# Fitting an antibody to a bacterial cupin

A lysine stands out on one strand of the target, a bacterial Cupin 2 conserved barrel domain protein. The starting antibody Fv surrounds it with backbone hydrogen bonds and a salt bridge from its heavy-chain loops. All structures and binding outcomes here come from computation, and none is measured.

Target sequence: MNATTFLDLAEQVTIPEDGTISRTLYQDSGLKVVVFGFAAGQELSEHTSSSPAIMHFIQGEAQVTLGTDRIDARPNTWVHMPAHLPHSIHAKTPVIMLLLLLKGSQ

Starting design: VH: EVQLVQSGAEVKKPGSSVKVSCKASGGNFNDSNFSWVRQAPGQGLEWMGAIFLVFDTVNYAQKFQGRVTITADESTSTAYMELSSLRSEDTAVYYCARSEQFGPLSEYWGQGTLVTVSS VL: NFMLTQPHSVSESPGKTVTISCTRSSGNIGENYVQWYQQRPGSAPTTVIYENNKRLSGVPDRFSGSIDSSSNSASLTISGLKTEDEADYYCQSHGGGSIHWVFGGGTKLTVL

Predicted complex (target, then binder):
């Protein structure tokens, strides 16, 4: 049994010149870890997730909606979202974001 | 390599529901997106919605919001689309389409499932 | 949000070149990738072009895709037409980085 280690999360993804990319870094029955790279101006329009999730912003700035709230995310912004919370993301600059999906949480 | 096999044709009465399955083989199921697209007789392709397994998200076209439910079962590598309150206008071939990349690319298509809604 | 408009039908003789247009009603065509699908009668659609101008593996190089920002349109061009190219062709894109998809109305290509 071995630990999974990423010494620099930002190095795990290359932000495309135009568009959005993701990479699954780790997955087991309780947790999925994904890093996203958003080009500036990219967005994910309002949607929901069936799992509770944590967004952790590594690089860049984004406008984020969380239910009826709106925040301006920046590096080290950390967000916990319960399952089914409507949310959206709009990248103002190139963005690297870590997503943790908490599977099997109640 | 990557293959999508859909459930068989169905005949339904108005007011009922239908659930179409899409069994995937090959590739990494949990890193896939599955879109559902329908085509009424003599008509064009119509996007109904998609499930994005990478981040556990489902999006529906506004026209179908409230009537369509898209799900997936990781243990059987199967995506599902359920359409409720069926009307004769829902008679169509229903396709699933899969992409292993983030975004809207539908690179692999199922064979289609004919759903006929008649009294 | 937006619509993708295609001509209802086009026709051309074997060996010739045809271009099928796909015009976006609002927003900028160049800011979202355009895909092209081929559908032969009685068959499921298949992908021909993705990301504006990239051919899917196995697609002949006589198929090409392009973007024209000045007319806010995409085009599928098929050179050296063969009778087997007779099919319906659909363009598809998405809005502003959105995960919502839109298909064009489709174009019936007849090869006479």
């Amino acid at each position: 049994m071995n630990a999974t280690t990423f010494l620099d999360l930002a190095e795990q993804v290359t932000i495309p010149e135009d568009g959005t990319i993701s990479r699954t870094l780790y997955q087991d029955s309780g947790l999925k870890v994904v890093v996203f790279g958003f080009a500036a101006g990219q967005e994910l329009s309002e949607h929901t997730s069936s799992s509770p999730a944590i967004m952790h912003f590594i690089q860049g700035e984004a406008q984020v909606t969380l239910g009826t709230d709106r925040i301006d995310a920046r590096p080290n912004t950390w967000v916990h979202m319960p399952a089914h919370l409507p949310h959206s993301i709009h990248a103002k600059t190139p963005v690297i974001m870590l997503l943790l999906l908490l599977k099997g949480s109640q | 390599e990557v293959q999508l096999v859909q459930s068989g044709a169905e005949v339904k009465k108005p007011g009922s529901s239908v659930k179409v399955s899409c069994k995937a083989s090959g590739g990494n199921f949990n890193d896939s997106n599955f879109s559902w697209v329908r085509q009424a007789p003599g008509q064009g392709l119509e996007w109904m919605g998609a499930i994005f397994l990478v981040f556990d998200t489902v999006n529906y076209a506004q026209k179908f919001q409230g009537r369509v439910t898209i799900t997936a079962d990781e243990s059987t590598s199967t995506a599902y689309m359920e359409l409720s309150s069926l009307r004769s206008e829902d008679t169509a071939v229903y396709y699933c389409a899969r992409s292993e990349q983030f975004g809207p690319l539908s690179e692999y298509w199922g064979q289609g499932t004919l759903v006929t809604v008649s009294s | 949000n937006f619509m993708l408009t295609q001509p209802h039908s086009v026709s051309e003789s074997p060996g010739k070149t045809v271009t099928i247009s796909c015009t976006r009603s609002s927003g900028n065509i160049g800011e979202n990738y355009v895909q092209w699908y081929q559908q032969r009668p009685g068959s499921a659609p298949t992908t021909v072009i993705y990301e504006n101008n990239k051919r899917l593996s196995g697609v002949p190089d006589r198929f090409s895709g392009s973007i024209d920002s000045s007319s806010n349109s995409a085009s599928l061009t098929i050179s050296g037409l063969k009778t087997e190219d007779e099919a319906d062709y659909y363009c598809q894109s998405h809005g502003g980085g959105s995960i919502h998809w839109v298909f064009g109305g489709g174009t019936k290509l007849t090869v006479l």

Numbering is sequential along each chain and follows no antibody scheme. Each step changes the parent, meaning the best design so far.

## Step 1: heavy-chain Phe102 to Tyr

Does heavy-chain Phe102 to Tyr help, hurt, or do neither?

Result: It hurts predicted binding badly, and the parent stays. This CDR-H3 phenylalanine rests against target Thr20, Phe36 and Leu44, whereas the variant cannot be placed with confidence. Tyrosine adds only a hydroxyl, but this largely nonpolar patch may offer it neither room nor a hydrogen-bond partner.

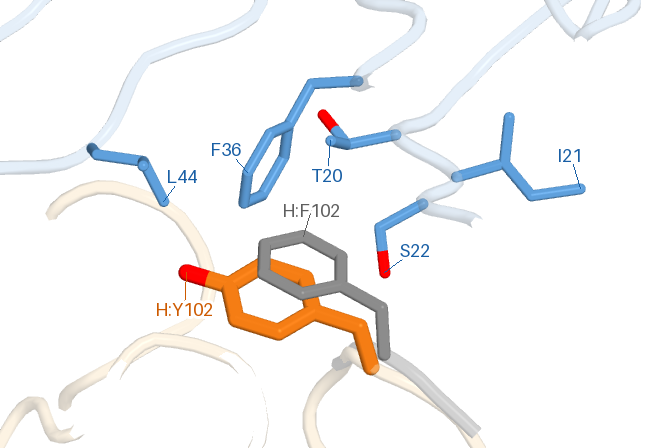
Heavy-chain Phe102 (gray) to Tyr (orange), overlaid on the parent's pose, with target Thr20, Phe36 and Leu44 in blue. Throughout, dashed lines are the polar contacts of just the one model drawn; only those that persist from model to model count as bonds in the text.

## Step 2: light-chain Gly97 to Arg

Is light-chain Gly97 to Arg bad news for binding?

Result: Yes, modelled binding suffers, so glycine stays. In CDR-L3 it just grazes target Gln42 and Glu43. Arginine could in principle pair with that glutamate, but no reliable complex emerges. Its bulk, or the loss of glycine's backbone freedom, may be the obstacle.

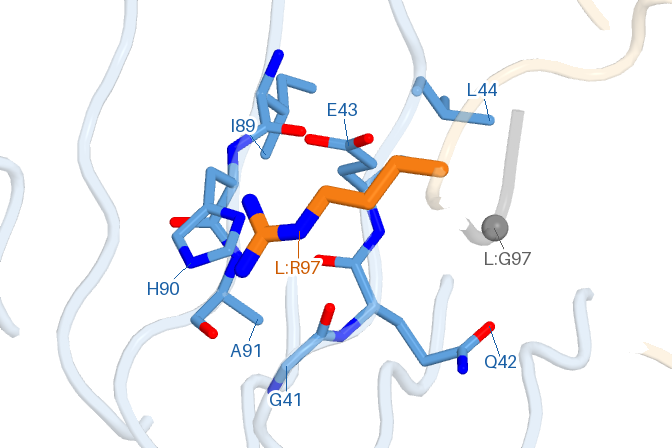
Light-chain Gly97 to Arg, overlaid on the parent's pose, near target Gln42, Glu43 and Leu44.

## Step 3: heavy-chain Phe55 to Tyr

A quick check on heavy-chain Phe55 to Tyr: gain, loss, or wash?

Result: A predicted loss, and the change is dropped. The parent's CDR-H2 ring lies against target Phe36 and His47, while the variant's placement is uncertain. Burying a hydroxyl among these rings would plausibly cost it contact with water and return little.

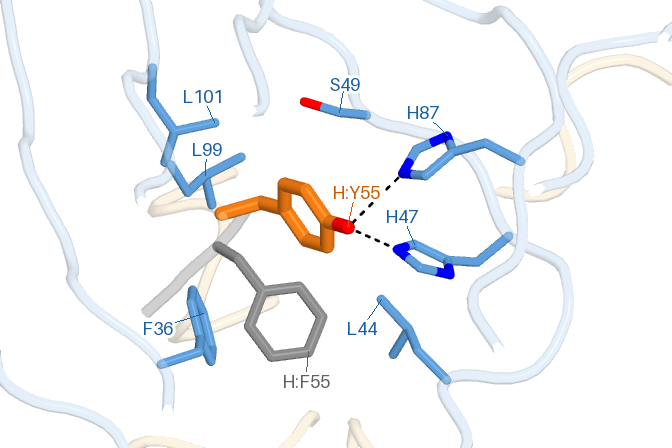
Heavy-chain Phe55 to Tyr with target Phe36, His47, Leu99 and Leu101.

## Step 4: heavy-chain Asp31 to Ala

Would ordering heavy-chain Asp31 to Ala give a better binder than the parent?

Result: No, a worse one is predicted, so aspartate stays. From CDR-H1 it hydrogen-bonds to target Thr24 and forms the salt bridge with the lysine, target Lys32. Alanine's methyl group can do neither, which probably explains why the variant finds no dependable fit.

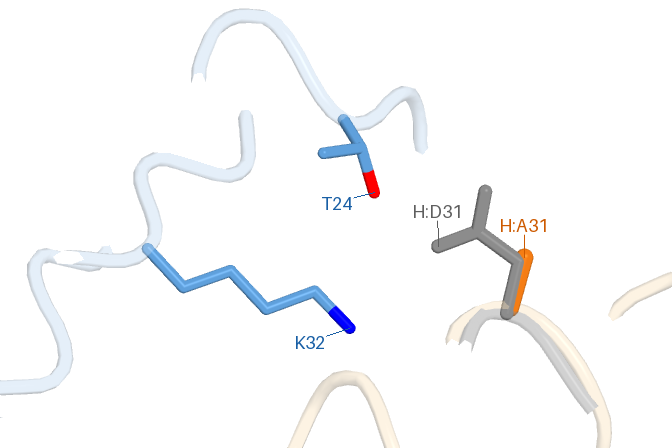
Heavy-chain Asp31 to Ala, overlaid on the parent's pose, with target Thr24 and Lys32.

## Step 5: heavy-chain Val54 to Leu and Leu105 to Tyr

What is the effect of heavy-chain Val54 to Leu with Leu105 to Tyr?

Result: Negative, by prediction, and the pair is dropped. Heavy-chain Val54 in CDR-H2 touches target Val34 and hydrogen-bonds through its backbone to target Lys32. Heavy-chain Leu105 in CDR-H3 has no lasting target contact. Both side chains grow and the complex becomes uncertain, but this step cannot separate their effects.

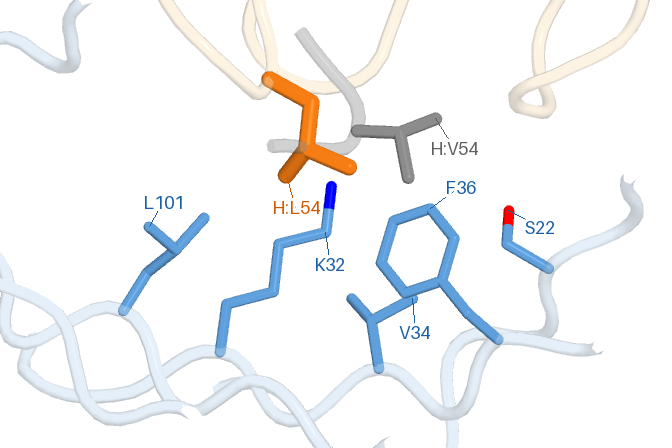
Heavy-chain Val54 to Leu with target Lys32, Val34 and Phe36.

## Step 6: heavy-chain Leu53 to Pro and Phe102 to Tyr

Relative to the parent, should heavy-chain Leu53 to Pro with Phe102 to Tyr raise or lower predicted binding?

Result: Lower it, most likely, so neither is kept. The backbone of heavy-chain Leu53 in CDR-H2 hydrogen-bonds to target Lys32, and proline might reshape that loop. Tyrosine again alters the ring facing target Thr20, Phe36 and Leu44. The variant has no trustworthy placement, and proline's own effect remains unclear.

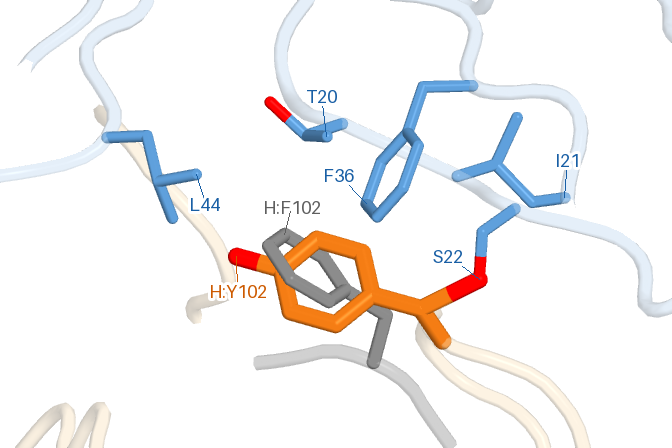
Heavy-chain Phe102 to Tyr with target Thr20, Ser22, Phe36 and Leu44.

## Step 7: heavy-chain Phe34 to Thr and light-chain Asn32 to Arg

Rate heavy-chain Phe34 to Thr with light-chain Asn32 to Arg: helps, hurts, or neutral?

Result: It hurts computed binding, and both are dropped. Neither original residue, in CDR-H1 and CDR-L1 respectively, touches the target consistently, and the variant docks unconvincingly. The contacts do not explain this loss, though losing a large ring could loosen the antibody's own packing.

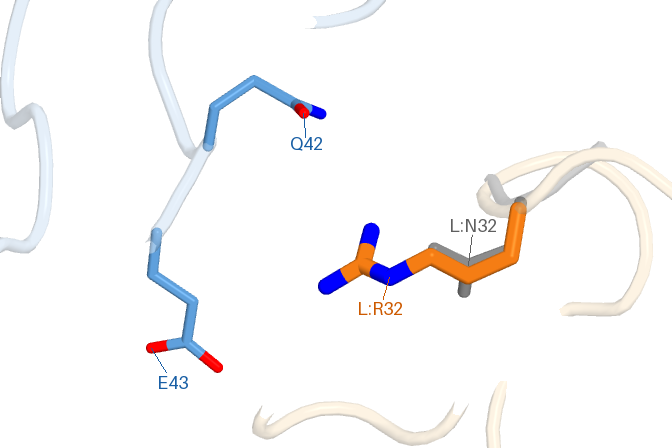
Light-chain Asn32 to Arg, overlaid on the parent's pose, with target Gln42 and Glu43.

## Step 8: heavy-chain Asp56 to Glu

Frankly, is heavy-chain Asp56 to Glu bad news?

Result: Yes, predicted binding suffers greatly, and aspartate stays. This CDR-H2 residue holds a target loop, hydrogen-bonding to its Ser49 and Ser50 through the backbone and to its Ser51 through the side chain. Glutamate keeps the charge but adds a methylene, and the fit becomes uncertain, suggesting that reach matters here.

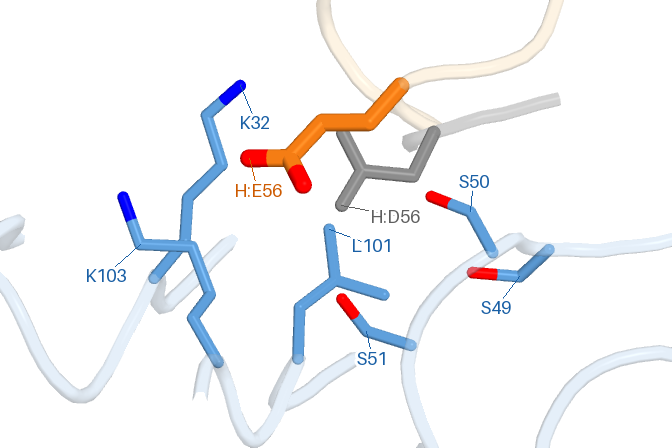
Heavy-chain Asp56 to Glu with target Ser49, Ser50, Ser51 and Lys103.

## Step 9: heavy-chain Asn30 to Thr

Is heavy-chain Asn30 to Thr a gain, a loss, or a wash?

Result: A large predicted gain, and this variant becomes the parent. The CDR-H1 backbone keeps its hydrogen bond to target Lys32, while threonine adds one to target Gln27. In CDR-H3, heavy-chain Gln101 and the backbone of Phe102 also gain hydrogen bonds to target Ser22. The branched threonine may steady its loop and help the whole interface settle.

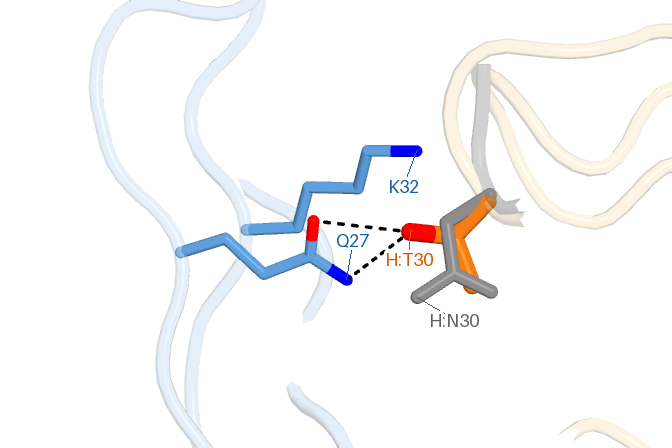
Heavy-chain Asn30 to Thr with target Gln27 and Lys32.

## Step 10: heavy-chain Phe102 to Tyr

Would heavy-chain Phe102 to Tyr give a better binder than this new parent?

Result: No, a far worse one is expected, and the parent stands. Phenylalanine now nestles against target Thr20, Ser22, Phe36 and Leu44, with its backbone hydrogen-bonded to that serine. Tyrosine yields no credible complex, so the added bonds apparently cannot offset the hydroxyl.

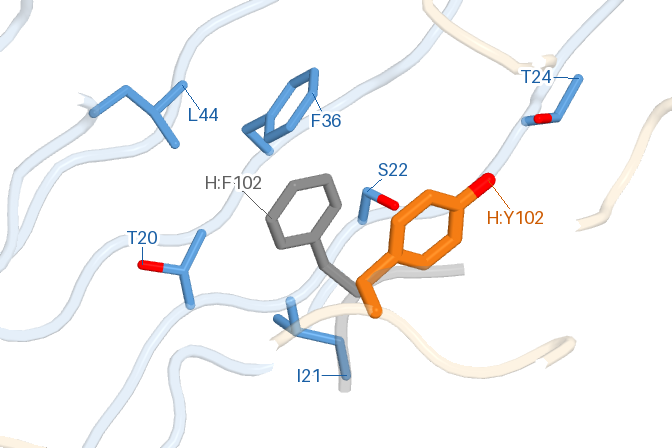
Heavy-chain Phe102 to Tyr, overlaid on the parent's pose, with target Thr20, Ser22, Phe36 and Leu44.

## Step 11: heavy-chain Phe102 to Tyr and Pro104 to Ile

What is the effect on binding of heavy-chain Phe102 to Tyr with Pro104 to Ile?

Result: Strongly negative in the prediction, so both are dropped. The CDR-H3 proline has no steady target contact, while the nearby phenylalanine sits on the patch around target Phe36. The variant's position is unresolved. Removing proline might relax the loop, but it does not rescue tyrosine.

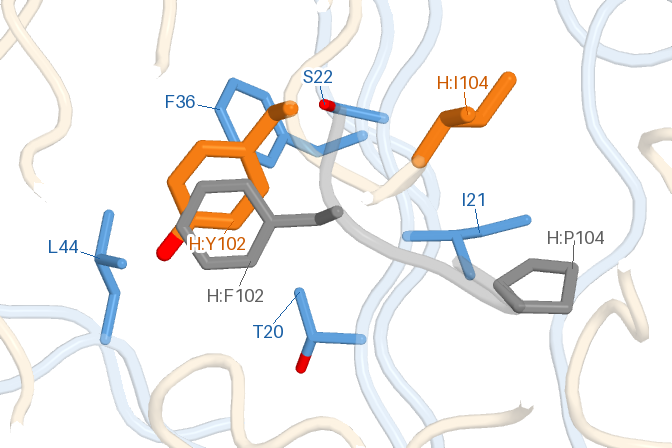
Heavy-chain Phe102 to Tyr and Pro104 to Ile with target Thr20, Ile21, Phe36 and Leu44.

## Step 12: heavy-chain Gln101 to Pro

Is heavy-chain Gln101 to Pro expected to raise or lower binding relative to the parent?

Result: It is expected to lower it sharply, so glutamine stays. This CDR-H3 side chain hydrogen-bonds to target Ser22 and Thr24, its amide suiting their hydroxyls. Proline lacks that group and may also bend the backbone beside heavy-chain Phe102. No reliable bound arrangement remains.

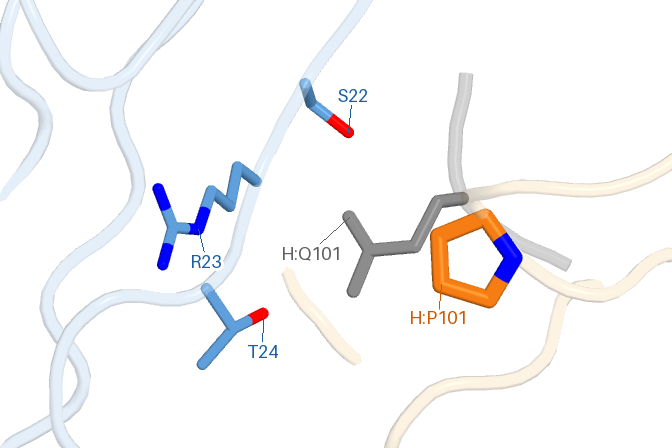
Heavy-chain Gln101 to Pro, overlaid on the parent's pose, with target Ser22, Arg23 and Thr24.

## Step 13: heavy-chain Val54 to Leu and light-chain Ser98 to Gly

Does heavy-chain Val54 to Leu with light-chain Ser98 to Gly help, hurt, or do neither?

Result: It helps predicted binding, and both changes enter the parent. By now the valine makes only its backbone bond to target Lys32. Leucine keeps that bond and restores nonpolar contact with target Val34. Light-chain position 98 in CDR-L3 has no steady target contact before or after. Leucine's reach or glycine's flexibility could contribute, but neither is tested alone, and the same leucine belongs to a losing pair in step 5.

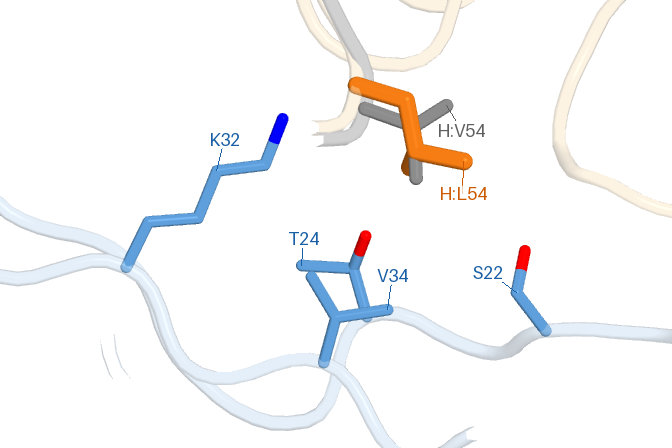
Heavy-chain Val54 to Leu with target Ser22, Thr24, Lys32 and Val34.

## Step 14: heavy-chain Phe102 to Tyr

On this parent, is heavy-chain Phe102 to Tyr bad news?

Result: Yes, modelled binding suffers severely, and the change is dropped. Phenylalanine still meets target Thr20, Phe36 and Leu44, with backbone bonds to target Ser22. The tyrosine variant cannot be positioned reliably, suggesting that the hydroxyl remains hard to accommodate.

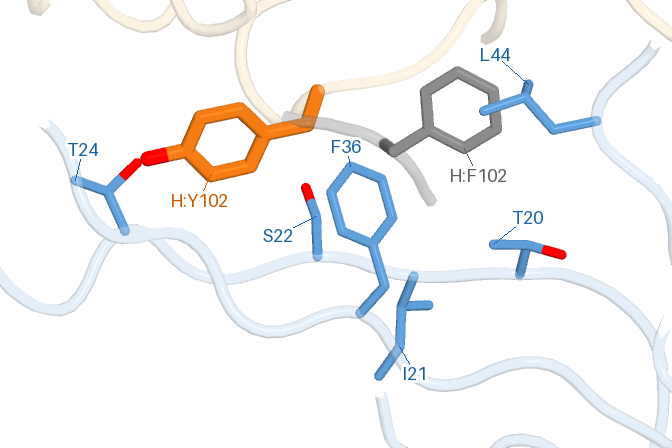
Heavy-chain Phe102 to Tyr, overlaid on the parent's pose, near target Thr20, Ser22, Phe36 and Leu44.

## Step 15: light-chain His100 to Tyr

A quick check on light-chain His100 to Tyr: gain, loss, or wash?

Result: A predicted gain, and tyrosine joins the parent. Neither residue at this CDR-L3 position holds a contact with the target, so the contacts leave the gain unexplained. The larger ring may support neighbouring antibody loops.

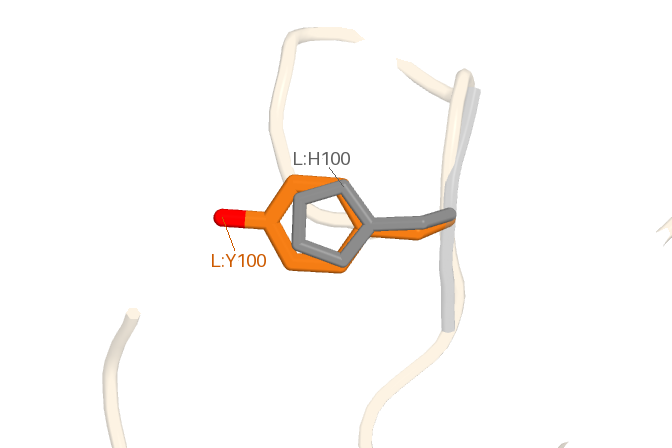
Light-chain His100 to Tyr, with no target residue close enough to be drawn.

## Step 16: heavy-chain Pro104 to Ile

Would ordering heavy-chain Pro104 to Ile by itself give a better binder?

Result: No, a much worse one is predicted, so proline stays. It only brushes target Ile21, and isoleucine makes no lasting contact. However, heavy-chain Phe102 loses a backbone hydrogen bond to target Ser22. Proline's rigid ring probably holds CDR-H3 in shape for that neighbour.

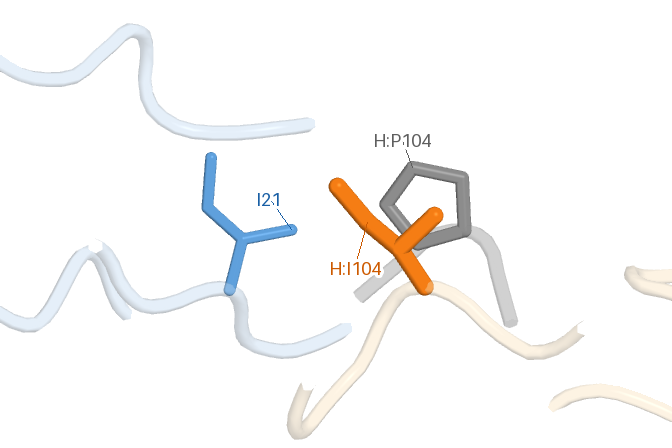
Heavy-chain Pro104 to Ile with target Ile21.

## Step 17: light-chain Tyr33 to Lys

In brief, what is the effect of light-chain Tyr33 to Lys?

Result: Strongly negative for computed binding, and tyrosine stays. This CDR-L1 ring lies against target Asp18 and Gly19 and hydrogen-bonds to the aspartate's backbone. Lysine, despite its complementary charge, makes no steady contact. Heavy-chain Phe102 also loses a backbone bond to target Ser22 and its contact with target Leu44, while light-chain Ile99 shifts from target His47 to Ser45. The flat ring seems to brace the wider interface.

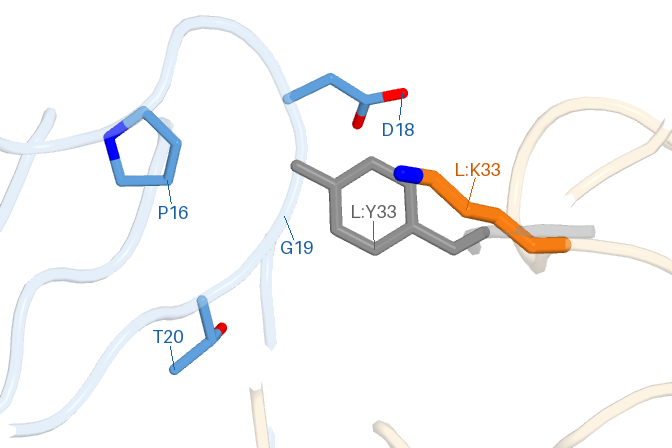
Light-chain Tyr33 to Lys with target Pro16, Asp18, Gly19 and Thr20.

## Step 18: heavy-chain Phe102 to Tyr

Relative to the current parent, should heavy-chain Phe102 to Tyr raise or lower predicted binding?

Result: Lower it, most likely by a wide margin, so phenylalanine stays. It touches target Thr20, Ile21, Phe36 and Leu44 and keeps its backbone bonds to target Ser22. Tyrosine again leaves the complex uncertain, consistent with a snug site that disfavors a polar tip.

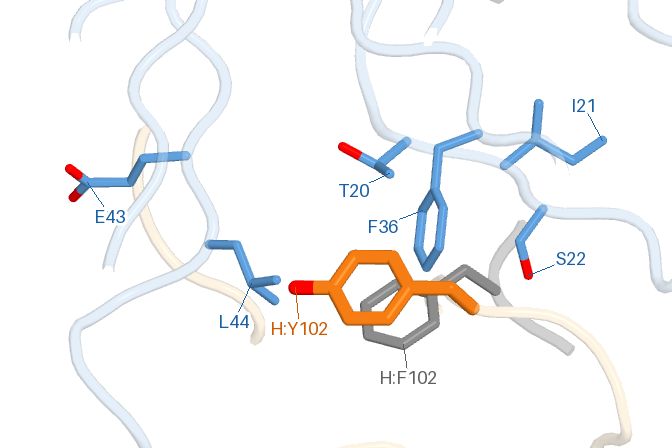
Heavy-chain Phe102 to Tyr with target Thr20, Ile21, Ser22, Phe36 and Leu44.

## The resulting design

The best design carries heavy-chain Asn30 to Thr and Val54 to Leu, with light-chain Ser98 to Gly and His100 to Tyr. It is predicted to bind far better than the start, and its interface is modelled with confidence.

Final design: VH: EVQLVQSGAEVKKPGSSVKVSCKASGGNFTDSNFSWVRQAPGQGLEWMGAIFLLFDTVNYAQKFQGRVTITADESTSTAYMELSSLRSEDTAVYYCARSEQFGPLSEYWGQGTLVTVSS VL: NFMLTQPHSVSESPGKTVTISCTRSSGNIGENYVQWYQQRPGSAPTTVIYENNKRLSGVPDRFSGSIDSSSNSASLTISGLKTEDEADYYCQSHGGGGIYWVFGGGTKLTVL

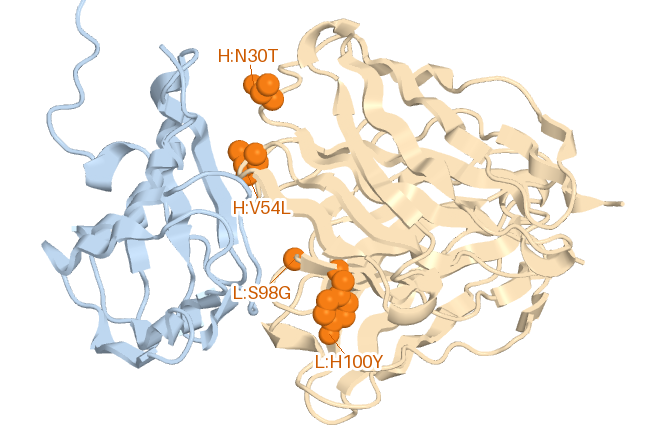
The whole final complex, with the target pale blue, the binder pale orange and the side chains that differ from the start as orange spheres.

## What this target wants

Around target Lys32, the predictions favor an acidic heavy-chain Asp31 and backbone hydrogen bonds from heavy-chain positions 30, 53 and 54. Threonine at the first of those positions also reaches target Gln27. Leucine at the last meets target Val34, though its benefit is not isolated.

Beside target Phe36, they favor plain aromatic rings at heavy-chain Phe55 and Phe102. The target's hydroxyls call for polar partners of suitable length: heavy-chain Gln101 for target Ser22 and Thr24, and the short heavy-chain Asp56 for target Ser51. In the final model that aspartate also forms a salt bridge with target Lys103.

They also favor light-chain Tyr33 against the target's Asp18 loop, along with heavy-chain Pro104 and light-chain Tyr100, which probably act through loop shape. The changes to avoid, by these predictions, are hydroxyls on the contacting phenylalanines, lengthening heavy-chain Asp56, removing the charge of heavy-chain Asp31, proline in place of heavy-chain Gln101, and long basic side chains in place of light-chain Tyr33 or Gly97.